# Designing a minibinder against a Paenibacillus dehydrogenase

The target is a dehydrogenase from Paenibacillus, possibly just one domain of it.

Target sequence: MKHSQPLPTARGIRRACSKELYRARKKLGGYIAADLVAKADELYYKKVLLNLPYIVENRSNRKLLADWFDANVCGDIAELWNVEPEALAKAFRDAFGG

Starting binder: MSEKLKELLEKLKNEKSQDAKDDLLSEIIKAGGDIELLQEALKETPDDIKDSSKSWDEVMRKFIKLIEEKNQ

Computed backbone of the complex, before any changes:
């Protein structure tokens, strides 16, 4: 039995990060300046790359990946956007499906 | 180091477009660049929320250096 999974492309990862944070922002509401959105996208992209084997291995477990976001990403973005970390975490789970 | 990998590293050094940098990064990993070296470069770069774009260029420079050092 062969289960060969190519690594996602860097462009694909960056776009997925941006799309996921966009969906979370829509659930969260309010206004976030474009430069702060771009900074959060880059931060999330870096954290995904740093943890890529874990994320690829667990790609079908959306709750576990949302837990990972909450533990490793959410605090920094919440600080950057000046929003409550718990509000961002909830918005991300609702948008991500975790 | 293969000629393909050498070519890709030179292109990355001179690339200014973020999308093209991302494409080159994927090509470099396919051509024998080690994703663990990218992760090492990420760990060595300070995590500065307010200056992350400058930080990304530094990550790329460290990644290139690590590949070159591994392949002499």
């Amino acid at each position: 039995m062969k289960h060969s999974q190519p690594l996602p492309t860097a462009r694909g990862i960056r776009r997925a990060c941006s799309k996921e944070l966009y969906r979370a922002r829509k659930k969260l509401g309010g206004y976030i300046a474009a430069d702060l959105v771009a900074k959060a996208d880059e931060l999330y992209y870096k954290k995904v790359l740093l943890n890529l084997p874990y994320i690829v291995e667990n790609r079908s477990n959306r709750k576990l990946l949302a837990d990972w976001f909450d533990a490793n990403v959410c605090g920094d973005i919440a600080e950057l956007w000046n929003v409550e970390p718990e509000a961002l975490a909830k918005a991300f789970r609702d948008a991500f499906g975790g | 180091m293969s000629e393909k990998l050498k070519e890709l590293l030179e292109k990355l050094k001179n690339e200014k477009s973020q999308d093209a940098k991302d494409d080159l990064l994927s090509e470099i990993i396919k051509a024998g660049g080690d994703i663990e070296l990218l992760q090492e470069a990420l760990k060595e770069t300070p995590d500065d929320i307010k200056d992350s774009s400058k930080s990304w260029d530094e990550v790329m420079r460290k990644f290139i250096k690590l590949i070159e050092e591994k392949n002499q």

All structures and binding effects here are computed predictions, and none has been measured.

## Helices 2 and 3 of the binder

The first variant, Q18A/D22L/Q39L, is classed as strongly reducing predicted affinity. In the starting binder, Q18 on helix 2 lies against the target's R14, while D22 forms a salt bridge with that arginine and a hydrogen bond to target Y45. Q39, on helix 3, hydrogen-bonds to the backbone of target L49 and L50. Nonpolar side chains cannot make such bonds, but the variant has no reliable docking, and no single change can be blamed.

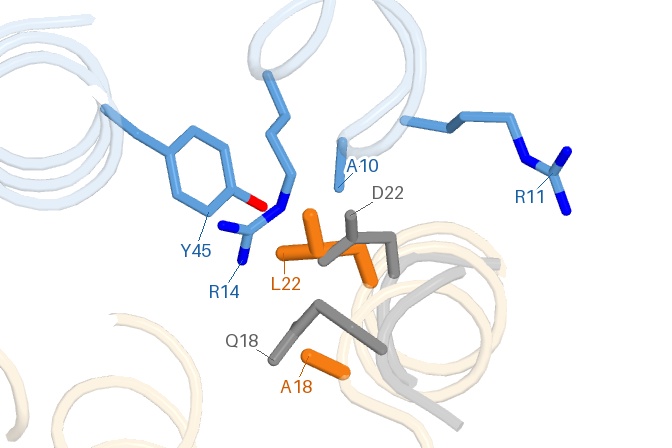
D22L and Q18A overlaid on the earlier complex near target A10, R11, R14 and Y45, with old side chains gray, new ones orange and target residues blue. Each close-up shows one of several predicted models, with close polar atoms joined by dashes; the discussion ignores those that don't recur across predictions.

According to the model, S26R/Q39H/L42I greatly decreases binding. Binder S26, on helix 2, touches target T9 and bonds to the backbone of A10. On helix 3, L42 rests against target K46, L49 and L50, near Q39's backbone bonds. The variant cannot be placed with confidence, leaving each change's share unknown.

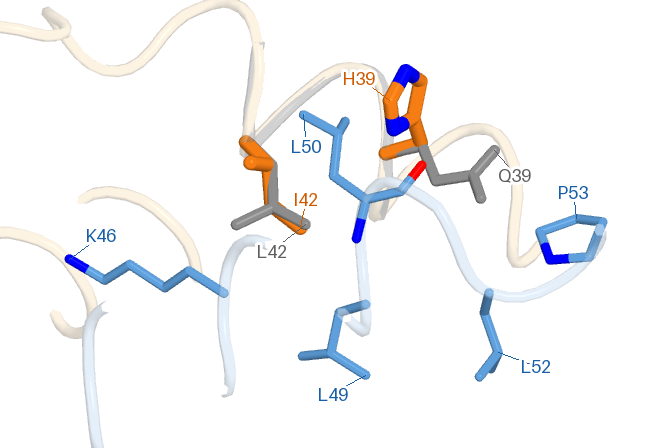
Q39H and L42I overlaid on the earlier complex, with target K46, L49, L50, L52 and P53.

L38A seems to hurt predicted binding badly. This helix 3 leucine only grazes target L49, yet with alanine no dependable complex emerges. So light a contact hardly explains the loss; perhaps the leucine supports the binder's own fold.

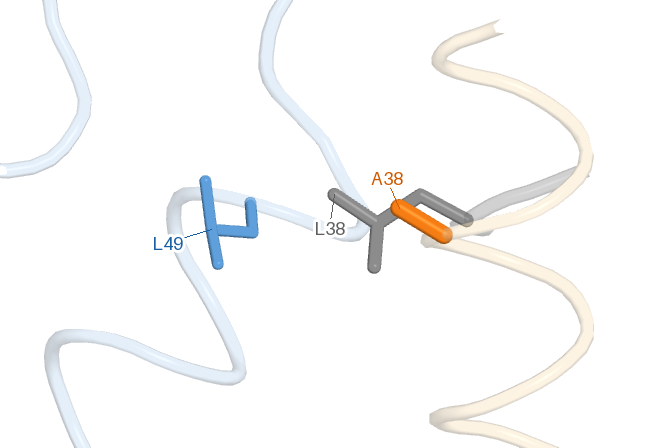
L38A beside target L49.

For L25E, the prediction is a large drop in affinity. The helix 2 leucine lies against target A10, whereas the glutamate reaches R14 and Y45, the partners of binder D22. Binder W56 also gains a hydrogen bond to target E42. However, Q18 loses target R14, D19 loses its salt bridge to target R15, and D22 leaves A10. A second acid beside D22 probably unsettles the existing arrangement.

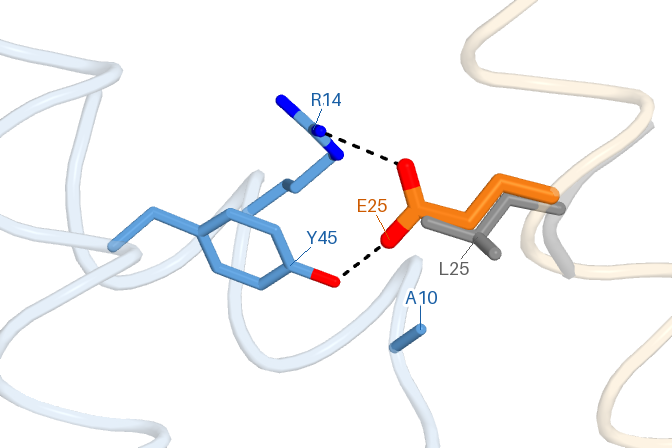
L25E with target A10, R14 and Y45, the old binder overlaid on the new complex.

## The loop after helix 3 and the flanking helices

In the model, S26H/K43I/S55R decreases binding. The binder docks differently: position 26 leaves target T9 and A10 for L50, while loop position 43 leaves L50 and just brushes A10. Loop position 55 trades a hydrogen bond to target K46 for one to the backbone of L7. These contacts belong to a new orientation and say little about the individual changes.

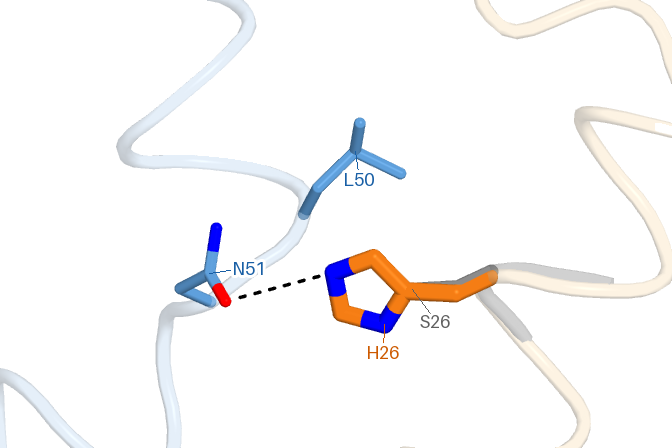
S26H with target L50 and N51, the old binder overlaid on the new complex.

D22L/S26V/K50T looks very damaging to predicted binding, and yields no trustworthy complex. Binder K50, in the loop, only skims target K39. The other changes remove the carboxylate that pairs with target R14 and the hydroxyl facing A10, making them the likelier causes.

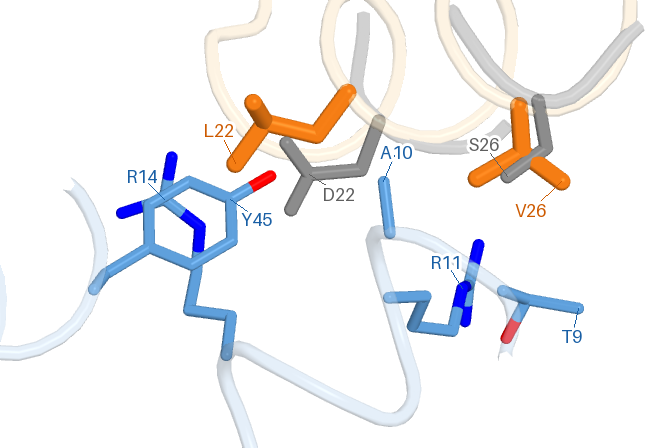
D22L and S26V overlaid on the earlier complex, with target T9, A10, R11, R14 and Y45.

D22N alone falls among the changes that sharply lower predicted affinity, again without a reliable docking. Asparagine is about the size of aspartate and can still hydrogen-bond, but it is neutral. This suggests that the negative charge matters beside the target's R11 and R14.

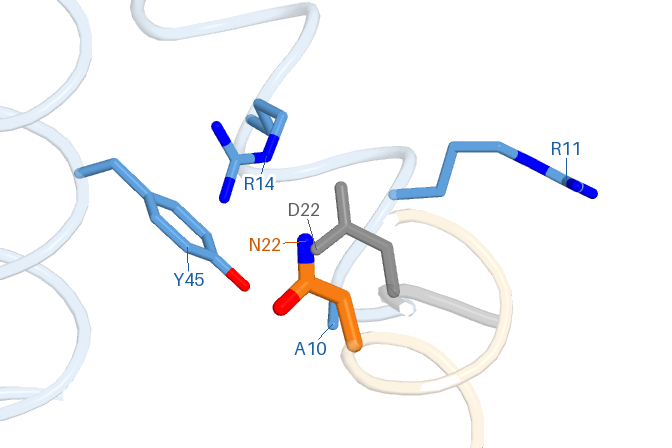
D22N with target A10, R11, R14 and Y45.

The model has T45S leaving binding essentially unaffected, and it is not kept. Neither threonine nor serine at this binder loop position makes a lasting target contact. The salt bridge from binder D19 to target R15 disappears, hinting that it is dispensable.

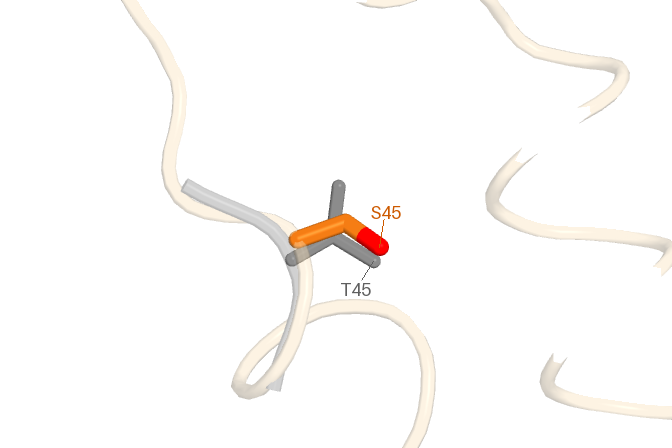
T45S, with no target residue close enough to draw.

Q39K/I49E/K54A appears to hurt modelled binding. Lysine at 39 still touches target L50 but loses the backbone hydrogen bonds. In the binder's loop, I49 lies against target D76 and L80, contacts that glutamate gives up, while position 54 stays clear of the target either way. Either loss could account for the result.

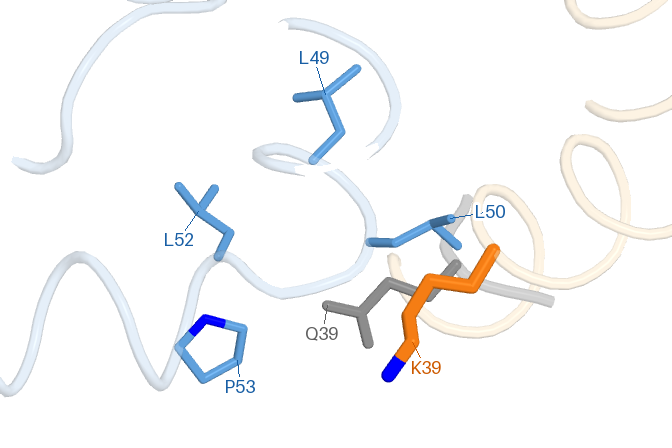
Q39K with target L49, L50, L52 and P53.

## Facing the target's L49–L50 patch and A10–R11

L42I is classed as enhancing predicted affinity, and it becomes the best design so far, the base for the next variants. Isoleucine meets the same target K46, L49 and L50 as leucine did, so the contacts alone don't explain the gain. Its branch near the backbone may fit this largely nonpolar surface more snugly. The earlier loss with S26R/Q39H/L42I therefore probably came from the other changes.

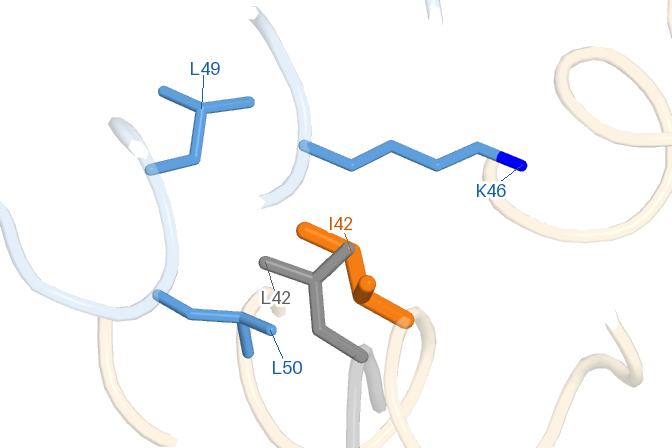
L42I against target K46, L49 and L50.

By the model's account, S26K decreases binding severely, leaving no credible complex. The binder's serine is close enough to bond to the backbone of target A10. A long, positive side chain probably lacks room there, and may also be repelled by the nearby arginines.

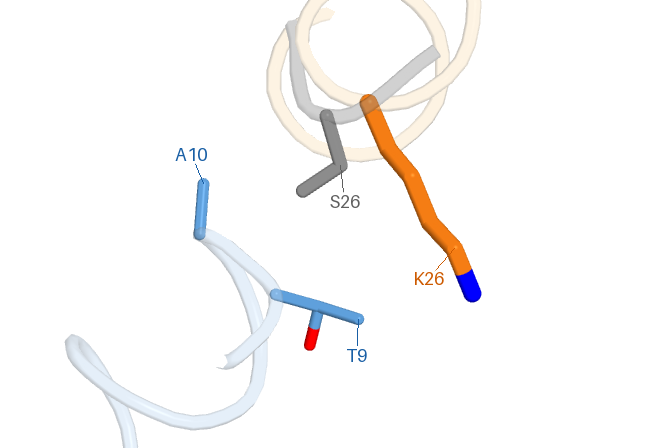
S26K near target T9 and A10.

Q39M seems very harmful to predicted binding, and its placement is uncertain too. Methionine has roughly glutamine's reach and could in principle cover target L50, but it has no amide to bond to the backbone of L49 and L50. Those bonds appear to matter more than nonpolar contact.

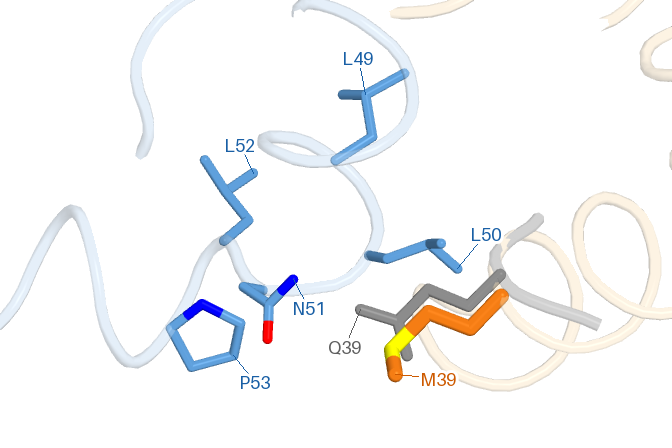
Q39M overlaid on the earlier complex, with target L49, L50, N51, L52 and P53.

D23E counts as affinity-reducing in the prediction, although this helix 2 position keeps its salt bridge to target R11. The losses lie elsewhere: binder D19 no longer rests against R11, I35 leaves target L52, and Q39 loses its bond to the L50 backbone. The longer acid may nudge the whole binder out of position.

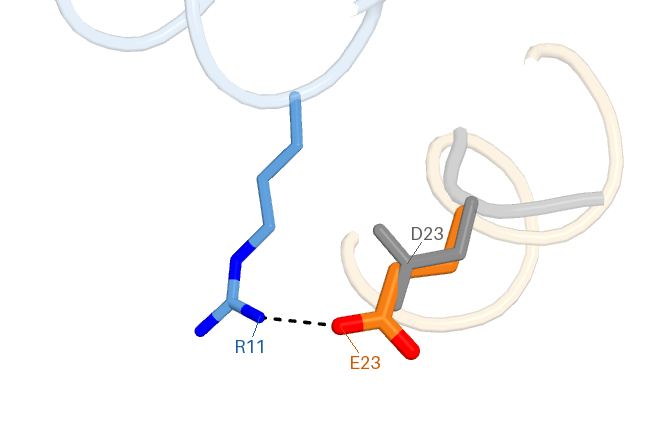
D23E with target R11.

The model indicates that D22E/K43R/K50E greatly weakens binding. Glutamate at 22 keeps the salt bridge to target R14 but loses the R11 contact and the hydrogen bond to Y45, and binder Q18 comes off R14. Arginine at 43 touches target L50 as lysine did, and position 50 loses its faint contact with target K39. Extra length at 22 is a plausible cause, though it is not tested alone.

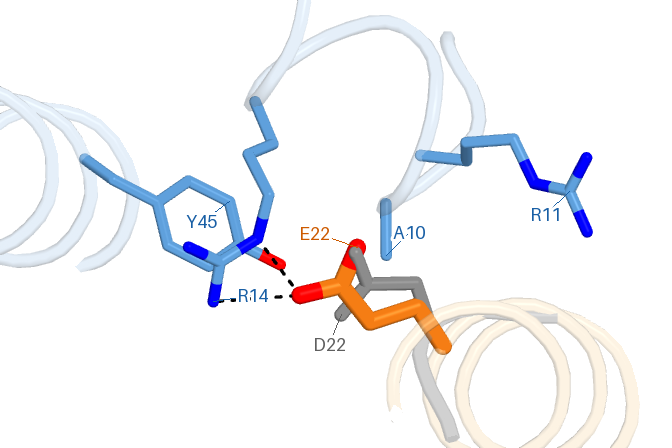
D22E with target A10, R11, R14 and Y45.

## Helix 3, its neighbours and helix 2

L38F appears to cost a great deal of predicted binding. The ring makes fuller contact with target L49, but binder I42 and D47 lose their hold on target K46, and W56 leaves target E42. Since alanine also fares poorly, position 38 seems to need about leucine's size, perhaps to set the spacing around helix 3.

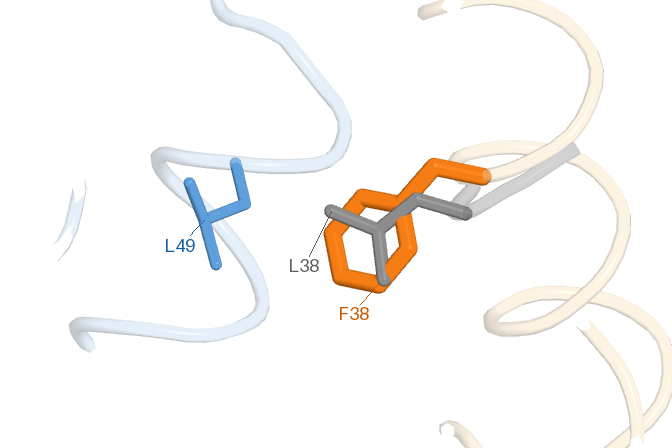
L38F beside target L49.

Q39E is another strong reducer of computed affinity. Glutamate has glutamine's shape, but it normally cannot donate a hydrogen bond to a backbone carbonyl, and it only brushes target L49, L50 and P53. Binder I42 loses target K46, while I49 gains a contact with target L43. Together with methionine, this points to the amide as the feature that counts.

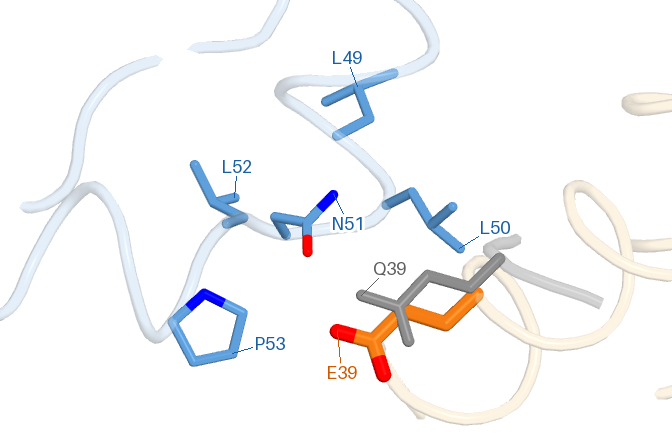
Q39E with target L49, L50, N51, L52 and P53.

According to the model, D22S substantially decreases binding. Serine keeps contact with target A10 and R11 and the hydrogen bond to Y45, but not the salt bridge to R14. Binder D19 takes over that arginine and D23 settles against R11, while I35 loses target L52 and Q39 its bond to L50. Evidently a neighbouring acid is a poor substitute for aspartate at 22.

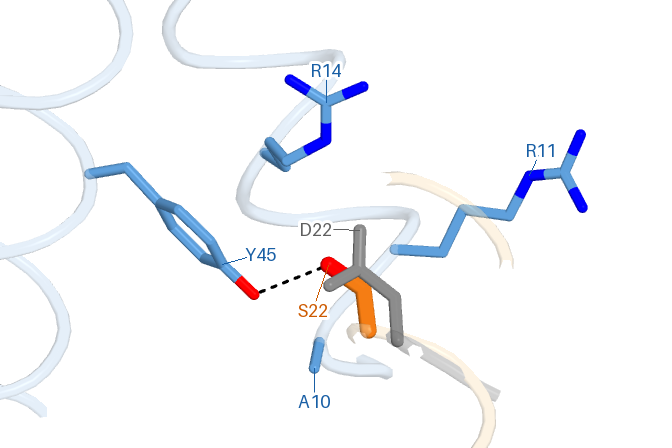
D22S with target A10, R11, R14 and Y45.

S26R on its own seems to hurt predicted binding badly, with no convincing docking. Like lysine, it puts a long positive side chain where serine meets the backbone of target A10, so crowding and charge are again the likely causes. It could by itself explain the result for S26R/Q39H/L42I.

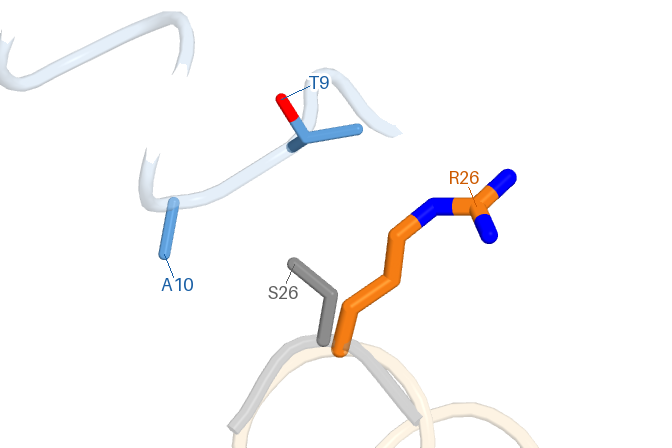
S26R near target T9 and A10.

I35L/T45P/K62L is classed as raising predicted affinity, and it becomes the best design so far. On helix 3, position 35 shifts its contact from target L52 to P53. Binder positions 45, in the loop, and 62, on helix 4, have no lasting target contact before or after. The backbone of binder K54 gains a hydrogen bond to target K46, while D47 loses its salt bridge to that lysine and W56 leaves target E42. Leucine may suit P53, or proline may stiffen the loop, but no change is isolated.

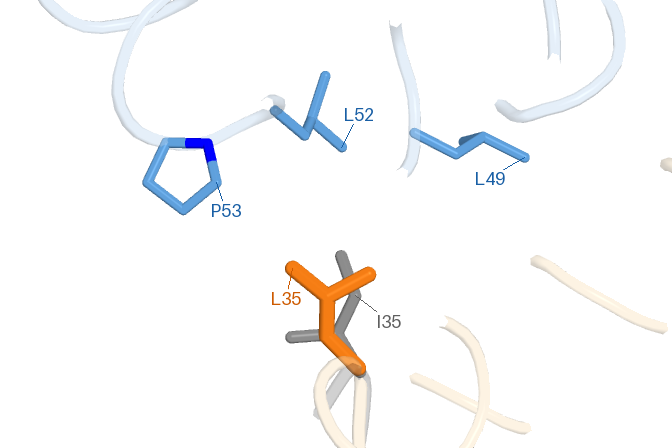
I35L with target L49, L52 and P53.

## What this target wants

The best design overall carries I35L/L42I/T45P/K62L. It is predicted to bind far better than the starting design, with a confidently modelled interface.

Final binder: MSEKLKELLEKLKNEKSQDAKDDLLSEIIKAGGDLELLQEAIKEPPDDIKDSSKSWDEVMRLFIKLIEEKNQ

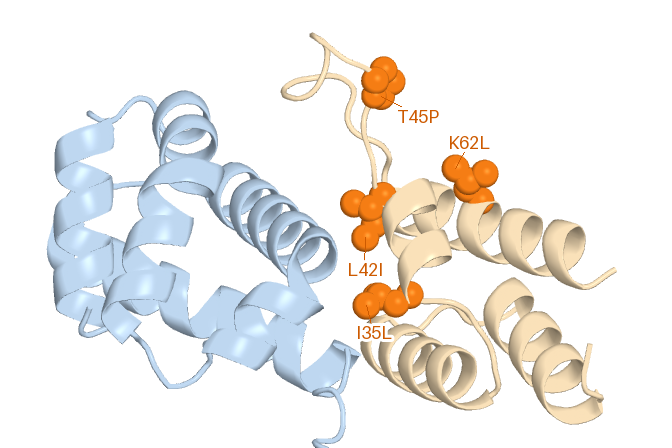
The final complex, with the target pale blue, the binder pale orange and side chains that differ from the start shown as orange spheres.

On the binder's helix 2, the predictions favor short acids facing the target's arginines. D22 pairs with R14, and neither neutral replacements nor a variant carrying glutamate match it. At 23, aspartate is preferred to glutamate against R11, with D19 and Q18 contributing alongside. Next to target A10, the predictions favor leucine over an added acid at 25, and a small serine over lysine or arginine at 26.

On helix 3, they favor glutamine at 39 for the backbone of target L49 and L50, isoleucine at 42 against K46, L49 and L50, and leucine at 38, where smaller and larger residues both fare poorly. Leucine at 35, against target P53, is supported only in combination with P45 and L62. Further along the binder, K43 touches target L50, K50 pairs with target E79, and W56 covers target Y45, K46 and L49, though none is tested alone.

Overall, the predictions favor modest reshaping of nonpolar contacts while D22, S26 and Q39 stay as they are. They argue against added bulk or charge that gains a local contact but disturbs those around it.